# Reading a nanobody interface on dUTPase

A phenylalanine sits on a strand of the target, with an arginine and a proline close by on either side. The target is deoxyuridine 5'-triphosphate nucleotidohydrolase (dUTPase), and the binder is a 126-residue nanobody. Every structure and outcome here comes from computation, not from experiment.

Target sequence: MQVKFKKLNAAIGVTIPAPAYATPGAAGIDLAASIEGPLVVAPRDRAFVPTGLAVDIPDVNVVGLVFARSGLASKHGLTLANGVGVIDSDYKGEIICAVQNNSEVPYEIKPGDRIAQMVFMPCFQVNIAYTDELTPSDRAAGGFGSTGR

Starting nanobody: DVQLVESGGGLVQAGGSLRVSCAASGRTSDTYIMGWFRQAPGKEREFVAAILTDVSNTYYADSVKGRFTISRDSAKNTVYLQMNSLKPEDTAVYYCAALPWGKGPYYYNAASYAYWGQGTQVTVSS

Computed backbone of the complex, before any changes:
Amino acid sequence: MQVKFKKLNAAIGVTIPAPAYATPGAAGIDLAASIEGPLVVAPRDRAFVPTGLAVDIPDVNVVGLVFARSGLASKHGLTLANGVGVIDSDYKGEIICAVQNNSEVPYEIKPGDRIAQMVFMPCFQVNIAYTDELTPSDRAAGGFGSTGR
Amino acid sequence: DVQLVESGGGLVQAGGSLRVSCAASGRTSDTYIMGWFRQAPGKEREFVAAILTDVSNTYYADSVKGRFTISRDSAKNTVYLQMNSLKPEDTAVYYCAALPWGKGPYYYNAASYAYWGQGTQVTVSS
């Protein structure tokens, strides 16, 4: 499957790293901060950080998921305020990371710093039907009185 | 809560220029994107321009790119829209809007904006 990336900042691939899989087995691509100068995120504060990229996801059953980088989260408390960013197949705007500093110290994001990672995954659009009853299972202890209504 | 007040609308001839302003007050610290939208009679409200408050990155609708410039004065909590090379198709009510934390950074989607001004009329005569 091919996903087309639009560079919204001429510095992508010049002074700001272009997206790539770091290893043959990498599940995600790093997203770099596409900002003109350093941004300090105060303790317990948050910011929207643009990546300079937009994507053309060619299938409604494919989603871009934006995750925190494990090293930033575990060592510096820098994570995503929305948990996981969801890039819908019809979203054509710039990918903007909602970063949050959960630590007690300021964190400086410099231009080109890798602040998140993106994974492309299959997803389903389902037909929604409503019911008053769910299918019984052994874990629900079986029978009508054990199902939530 | 954020209060937004637009000003600077008016009547201008095609090819002319106009600058509209949006003064923000209240709890502006929770506002991360400021945007301009416009609505012509009988049409849906459409995205014009947006600016990120922390990093000053800007975004434009294709129909105004190269003609309009969004800017921000952080000291005055004021956002400007400089409109050059105006066309009759630019005639609309121009709304200032603020996108708070928690709505996601969908800057072109009016539904993501929680706070709106009352609008200022811009009329471009041929």
């Amino acid at each position: 499957m091919q996903v087309k990336f639009k560079k919204l900042n001429a510095a992508i691939g010049v002074t700001i790293p272009a997206p790539a899989y770091a290893t043959p087995g990498a599940a995600g691509i790093d997203l770099a901060a596409s900002i003109e100068g350093p941004l300090v995120v105060a303790p317990r504060d948050r910011a929207f950080v643009p990546t300079g990229l937009a994507v053309d996801i060619p299938d409604v059953n494919v989603v871009g998921l934006v995750f925190a980088r494990s090293g930033l989260a575990s060592k510096h408390g820098l994570t995503l305020a929305n948990g996981v960013g969801v890039i819908d197949s019809d979203y054509k705007g710039e990918i903007i990371c909602a970063v949050q500093n959960n630590s007690e110290v300021p964190y400086e994001i410099k231009p080109g710093d890798r602040i998140a990672q993106m994974v492309f995954m299959p997803c389903f659009q389902v037909n929604i039907a409503y019911t008053d009853e769910l299918t019984p299972s052994d874990r629900a202890a079986g029978g009508f009185g054990s199902t939530g209504r | 809560d954020v209060q937004l007040v637009e000003s600077g609308g008016g009547l201008v001839q095609a090819g002319g220029s106009l600058r509209v302003s949006c003064a923000a007050s209240g709890r502006t610290s929770d506002t991360y994107i400021m945007g301009w939208f416009r609505q012509a009679p009988g049409k849906e409200r459409e995205f014009v321009a947006a600016i990120l408050t922390d990093v000053s990155n800007t975004y434009y609708a294709d129909s105004v790119k190269g003609r309009f410039t969004i800017s921000r004065d952080s000291a005055k909590n004021t956002v400007y829209l400089q409109m050059n090379s105006l066309k009759p198709e630019d005639t609309a009510v121009y709304y200032c809007a603020a996108l708070p934390w928690g709505k996601g950074p969908y800057y072109y989607n009016a539904a993501s904006y929680a706070y709106w001004g009352q609008g200022t009329q811009v009329t471009v005569s041929s």

Numbering runs sequentially along each chain, not by an antibody scheme. That phenylalanine is the target's Phe48, flanked by Arg46 and Pro50. The nanobody's CDR1 meets Arg46 and Phe48, CDR2 covers Pro50, and CDR3 stretches from Phe48 across Ile96 to Tyr91. Each step mutates the best design so far, called the parent.

## 1. Should D54Y be considered a gain-of-binding variant?

No, it is predicted to lose binding. Asp54 in CDR2 only grazes the target's Leu39, Arg46 and Ala47, and with tyrosine there the model cannot place the binder reliably. The ring may be too bulky for this spot. The starting design remains the parent.

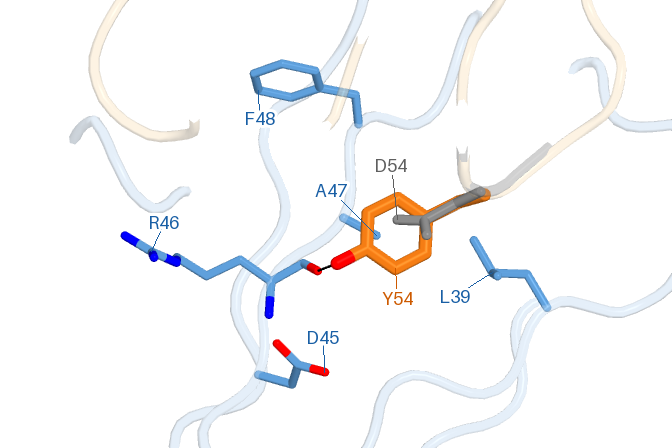
D54Y near the target's Leu39, Arg46 and Ala47, with the old side chain gray, the new one orange and target residues blue. The close-ups each come from a single predicted structure, whose polar contacts are dashed; the text goes by what most predictions agree on, which may be fewer bonds.

## 2. Which binds more tightly, P105M or the parent?

The parent, by a wide predicted margin. Pro105 in CDR3 rests against the target's Phe48 and Ile96, while the methionine variant finds no dependable pose. Methionine is also hydrophobic, so the loss may reflect proline's compact shape or its restraint of the backbone.

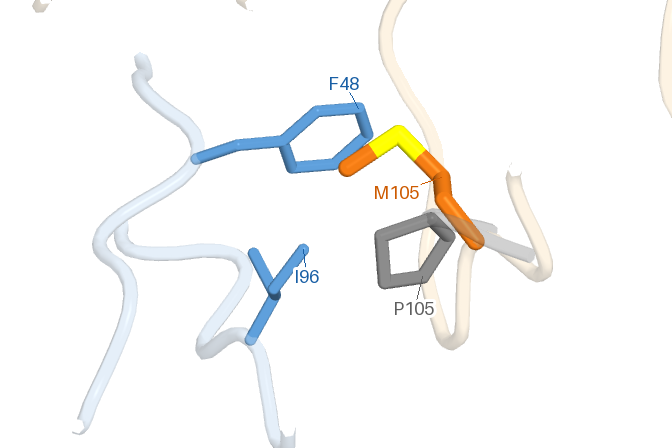
P105M overlaid on the parent's pose, beside the target's Phe48 and Ile96.

## 3. Which way, if any, do Y32W, N57V, W101Y and Y108V together move binding?

Sharply downward in the prediction, so all are dropped. In the parent, CDR1's Tyr32 hydrogen-bonds to the target's Arg46, and CDR2's Asn57 touches Pro50. In CDR3, Trp101 covers the surface around Phe48, and Tyr108 meets Tyr91 and Gly93. The variant's placement is uncertain, and no single mutation can be blamed.

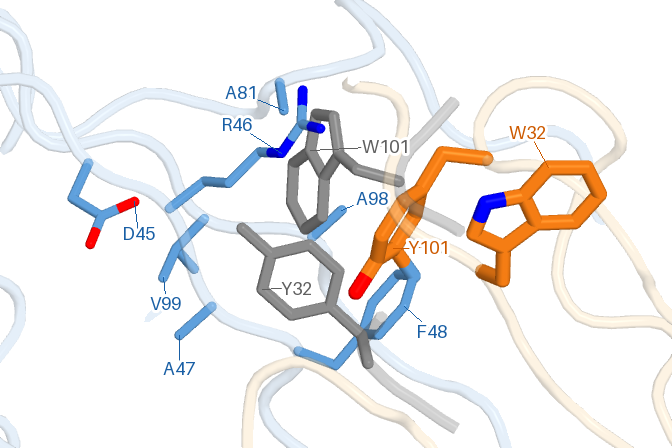
W101Y and Y32W around the target's Arg46, Ala47 and Phe48.

## 4. Does P105G count as a gain of binding?

No, it brings a large predicted loss and no trustworthy pose, and proline stays. Glycine removes the ring that lies against the target's Phe48 and Ile96 and frees the CDR3 backbone. Either effect could be costly.

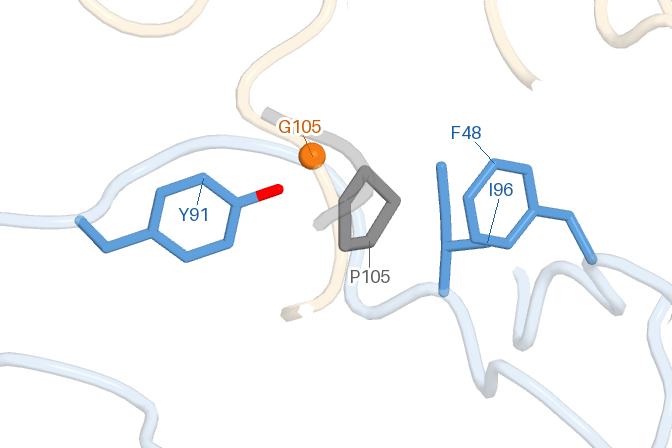
P105G with the target's Phe48, Tyr91 and Ile96.

## 5. Between D54Q and the parent, which holds the target more tightly?

D54Q does in the model, and it becomes the parent. Where aspartate hardly made contact, glutamine lies against the target's Ala47 and hydrogen-bonds to the backbone of Arg46 and Phe48. Its longer, neutral side chain can both donate and accept hydrogen bonds, which probably suits an exposed strand edge. The binder's Asn57 also gains a bond to the target's Ser34 backbone.

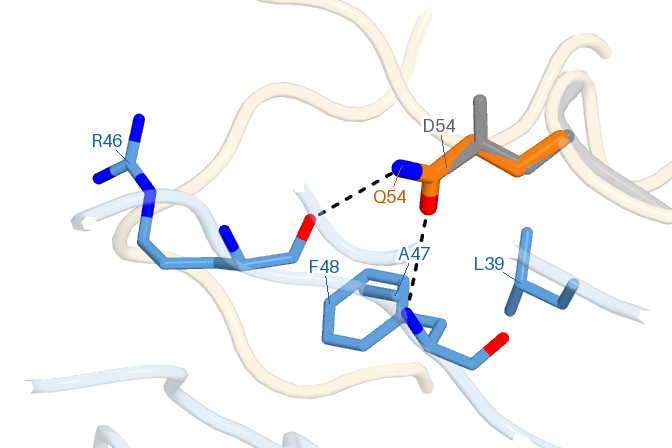
D54Q alongside the target's Arg46, Ala47 and Phe48.

## 6. In what direction do Q54D, N57W, Y107N and Y108R shift binding?

Far downward, by prediction, and the parent stands. The set replaces the CDR2 amides that bond to the target's backbone, along with CDR3 tyrosines that cover its Tyr91, Gly93 and Ile96. No reliable pose emerges, and the damage cannot be divided among the mutations.

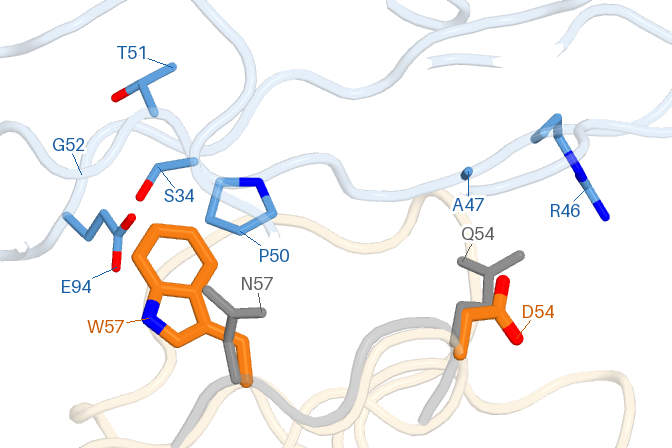
N57W and Q54D overlaid on the parent's pose, near the target's Ser34, Arg46 and Pro50.

## 7. Is Y32H with Y107S a gain-of-binding variant?

No, predicted binding falls steeply, and the pair is discarded. The binder's Tyr32 bonds to the target's Arg46 and leans on Phe48, while Tyr107 covers Gly93 and Ile96 and bonds to the Glu94 backbone. Smaller side chains may leave gaps at either site, though the pose is too uncertain to say.

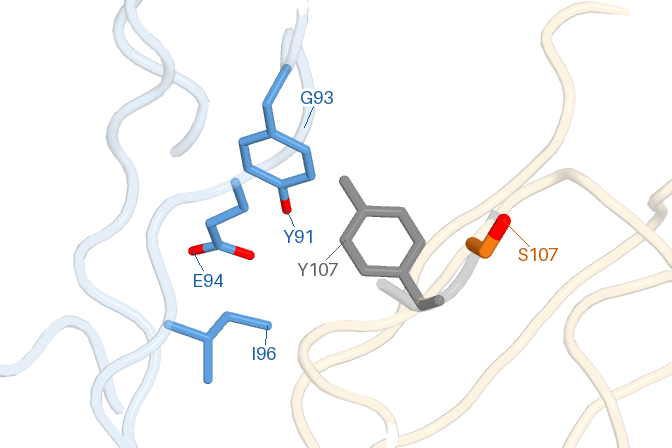
Y107S with the target's Gly93, Glu94 and Ile96.

## 8. Set Q54W against the parent: which binds more tightly?

The parent, with a large computed lead. Tryptophan replaces the CDR2 amide that bonds to the target's Arg46 and Phe48 backbone, and the binder no longer docks convincingly. Together with the tyrosine result, this suggests that large rings fit poorly here.

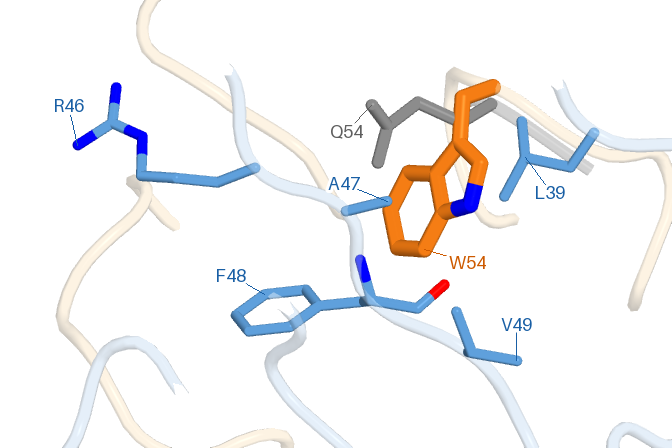
Q54W overlaid on the parent's pose, by the target's Leu39, Arg46 and Phe48.

## 9. Where do N57L, K103N, P105Y and Y107F take binding?

A long way down in the model, with no settled pose, so none is kept. Leucine cannot make Asn57's bond to the target's Ser34, and phenylalanine lacks Tyr107's hydroxyl. CDR3's Lys103 only skims the target's Phe48. Replacing Pro105 has been costly on its own, but its share here is unknown.

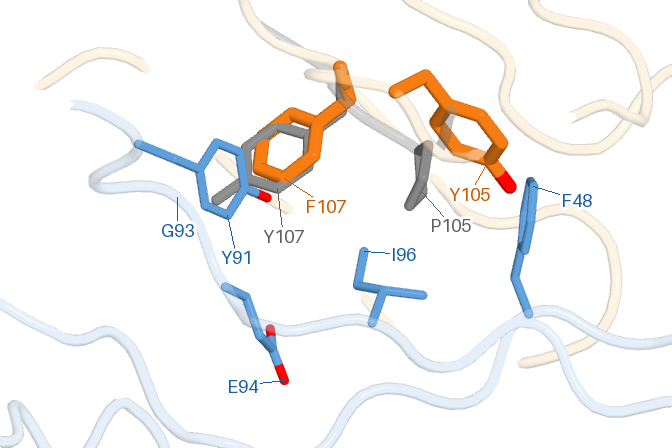
Y107F and P105Y overlaid on the parent's pose, with the target's Phe48, Glu94 and Ile96.

## 10. Should N57S be considered a gain of binding?

No, it is predicted to be about neutral, and the parent keeps asparagine. Serine in CDR2 gives up the bond to the target's Ser34 backbone and only brushes Pro50. The binder's Tyr107 also loses touch with the target's Gly93. These contacts seem to contribute little.

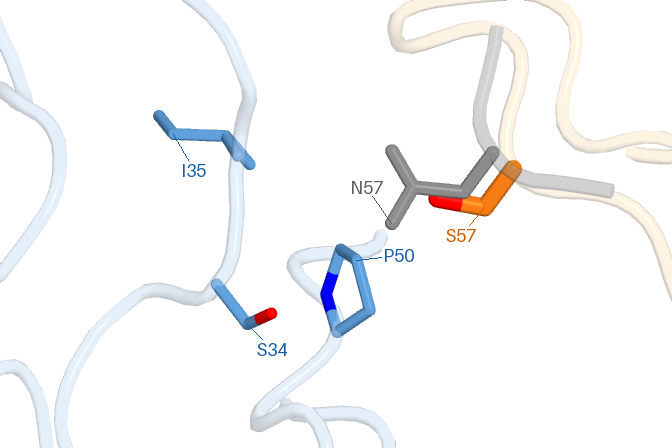
N57S near the target's Ser34, Ile35 and Pro50.

## 11. Compare Q54S with the parent: which binds more tightly?

The parent is expected to, and is retained. Serine keeps the bond to the target's Phe48 backbone but loses the Arg46 bond and the Ala47 contact. The binder's Asn57 also lets go of the target's Ser34. Serine is probably too short to span the strand as glutamine does.

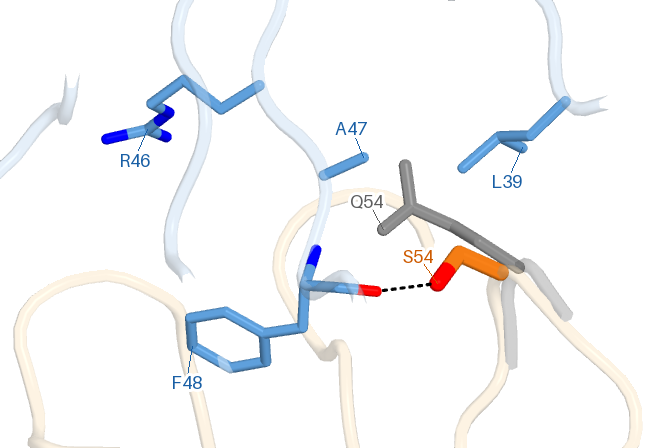
Q54S alongside the target's Arg46, Ala47 and Phe48.

## 12. Which way does P105R move binding?

Steeply downward in the prediction, so proline stays. Arginine still touches the target's Ile96 and adds hydrogen bonds involving Val86 and Tyr91. The binder's Asp30 also gains a salt bridge to the target's Arg46, and Tyr106 a bond to Asp88. But position 105 loses contact with Phe48. With methionine and glycine also faring poorly, proline's fit and rigidity appear to outweigh extra polar contacts.

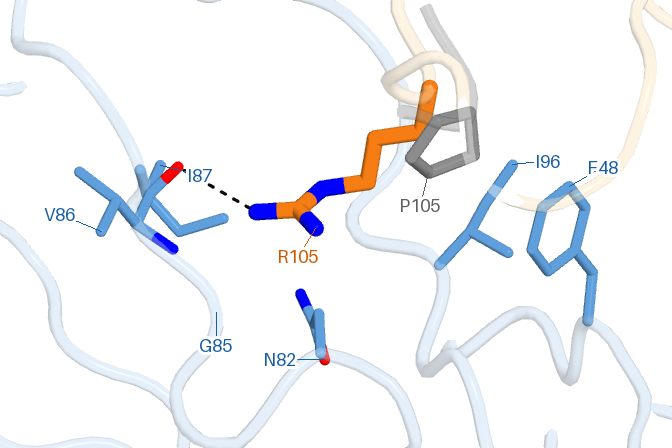
P105R among the target's Phe48, Val86 and Ile96.

## 13. Does K103S qualify as a gain-of-binding variant?

Yes, it gains predicted binding and becomes the parent. Lys103 in CDR3 only skims the target's Phe48, and serine makes no lasting contact, so contacts do not explain the gain. Shedding a long, charged side chain with no partner may help.

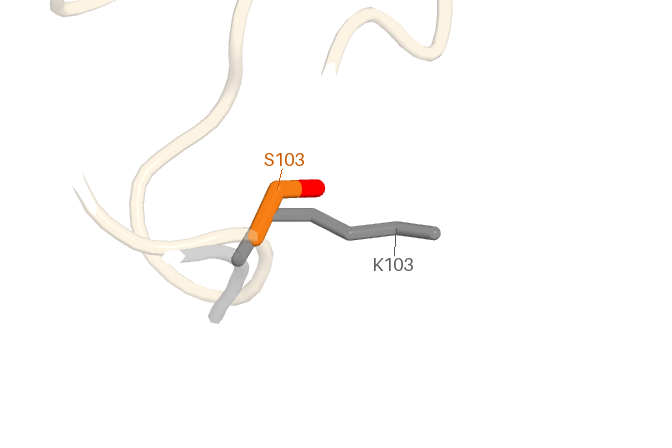
K103S, with no target residue close enough to be drawn.

## 14. Which binds more tightly, the parent or a variant with D30S, Y59S, P105D and Y108S?

The parent, by far, in the model. CDR1's Asp30 has little contact with the target's Arg46, but CDR2's Tyr59 bonds to Glu94 and CDR3's Tyr108 meets Tyr91. Aspartate at 105 would put a charge by the target's hydrophobic Phe48 and Ile96. The variant has no credible pose, and the causes cannot be separated.

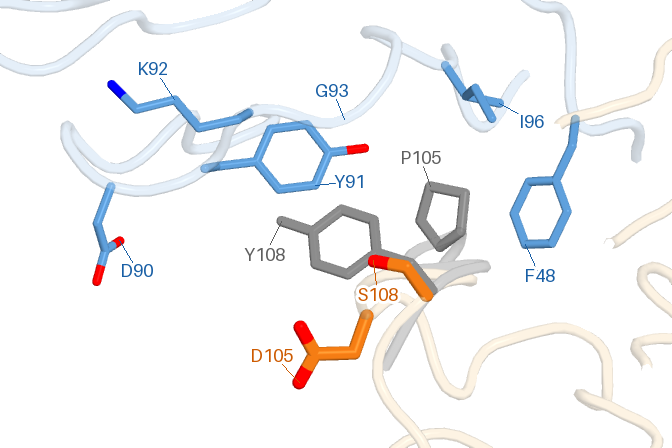
P105D and Y108S overlaid on the parent's pose, near the target's Phe48, Tyr91 and Ile96.

## 15. In what direction, if any, does V55Y move binding?

Strongly downward by prediction, and valine is kept. Val55 in CDR2 nestles among the target's Ile35, Leu39 and Pro50. With tyrosine the docking becomes unreliable, perhaps because this hydrophobic nook has room only for a small side chain.

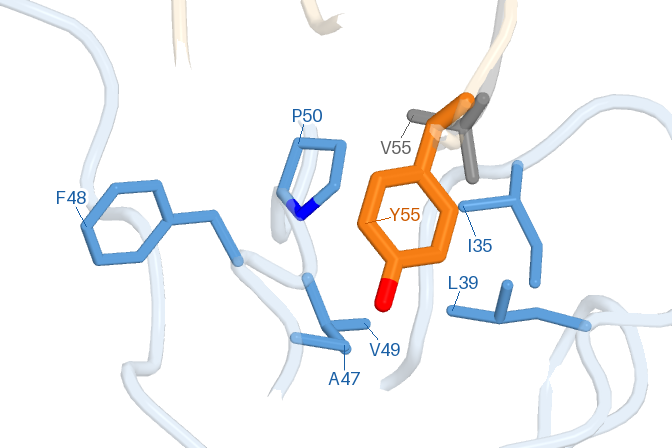
V55Y overlaid on the parent's pose, among the target's Ile35, Leu39 and Pro50.

## 16. Do S56G, L99D, W101K and G104S make a gain-of-binding variant?

Yes, predicted binding improves, and the set is carried forward. CDR3's Trp101 covered the target's Arg46, Ala47, Phe48, Ala81 and Ala98, yet lysine holds no steady contact. Positions 56 in CDR2 and 99 in CDR3 lose faint contacts, and position 104 now grazes the target's Asn82 instead of Phe48.

Elsewhere, the binder's Pro100 settles against Phe48, Leu52 meets Ile96, and Tyr32 shifts its bond from Arg46 to Asp45, while Asn57 leaves Ser34 and Pro50. The loops may be reseating, but no single mutation can take the credit.

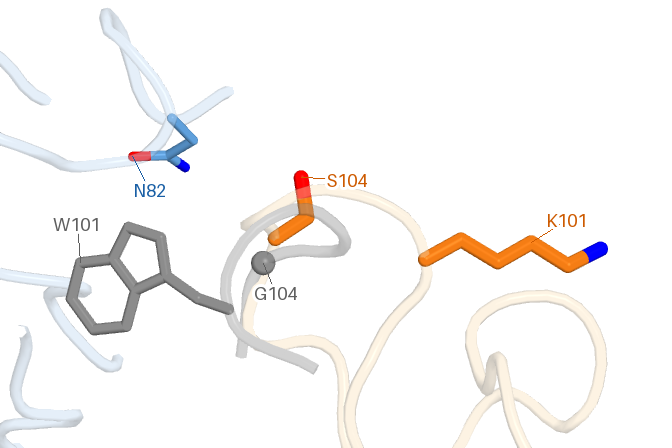
W101K and G104S with the target's Asn82, the old binder overlaid on the new pose.

## 17. Compare Y32L plus P100G with the parent: which binds more tightly?

The variant does in the model, and both mutations stay. Leu32 in CDR1 still lies against the target's Arg46 and Phe48, without tyrosine's bond to Asp45. Gly100 in CDR3 gives up proline's contact with Phe48.

The binder's Gly102 backbone now bonds to the target's Arg46, Pro105 reaches Ala98, and Asn57 returns to Pro50. Meanwhile Leu52 loses Ile96, Gln54 its Phe48 bond, and Val55 its Leu39 contact. Added flexibility may let CDR3 settle closer, though neither mutation is tested alone.

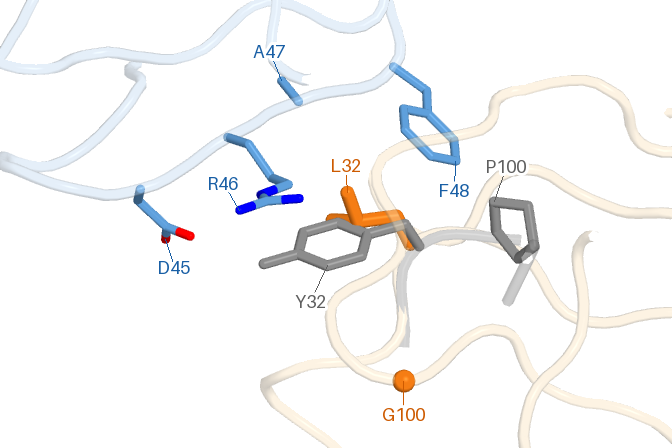
Y32L and P100G near the target's Asp45, Arg46 and Phe48.

## What this target wants from a binder

The best design carries Y32L, D54Q, S56G, L99D, P100G, W101K, K103S and G104S. It is predicted to bind far better than the starting nanobody, with a confidently modelled interface.

Final nanobody: DVQLVESGGGLVQAGGSLRVSCAASGRTSDTLIMGWFRQAPGKEREFVAAILTQVGNTYYADSVKGRFTISRDSAKNTVYLQMNSLKPEDTAVYYCAADGKGSSPYYYNAASYAYWGQGTQVTVSS

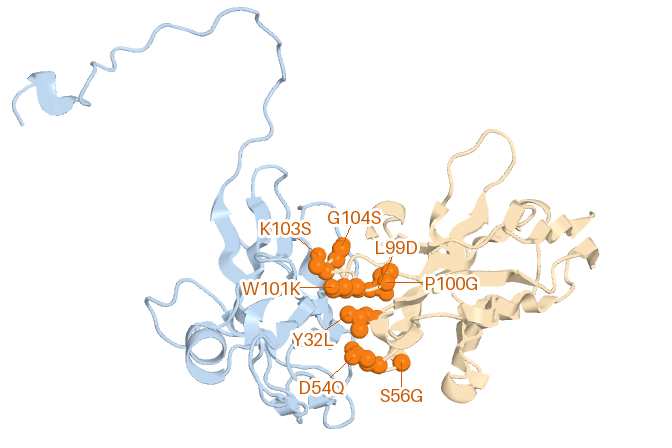
The final complex, with the target pale blue, the binder pale orange and side chains that differ from the start as orange spheres.

The predictions favor compact hydrophobic side chains around the target's Phe48, supplied by the binder's Leu32, Ile33, Leu52 and Pro105. That proline also covers Ile96 and Ala98, and no tested replacement matches it. Along the target's Arg46 and Ala47, glutamine is the best residue tried at binder position 54, and the backbone of Lys101 and Gly102 adds bonds to Arg46.

Valine suits position 55, over the target's Pro50. Serine is preferred to lysine at 103, where it ends up against Ala81 and Asn82, and it is tolerated at 57. The binder's tyrosines 59, 106, 107 and 108 engage the target's Glu94, Val86, Ile96 and Tyr91 respectively, though none is tested in isolation.

The predictions argue against large rings at 54 or 55, and against trading Pro105 for extra hydrogen bonds.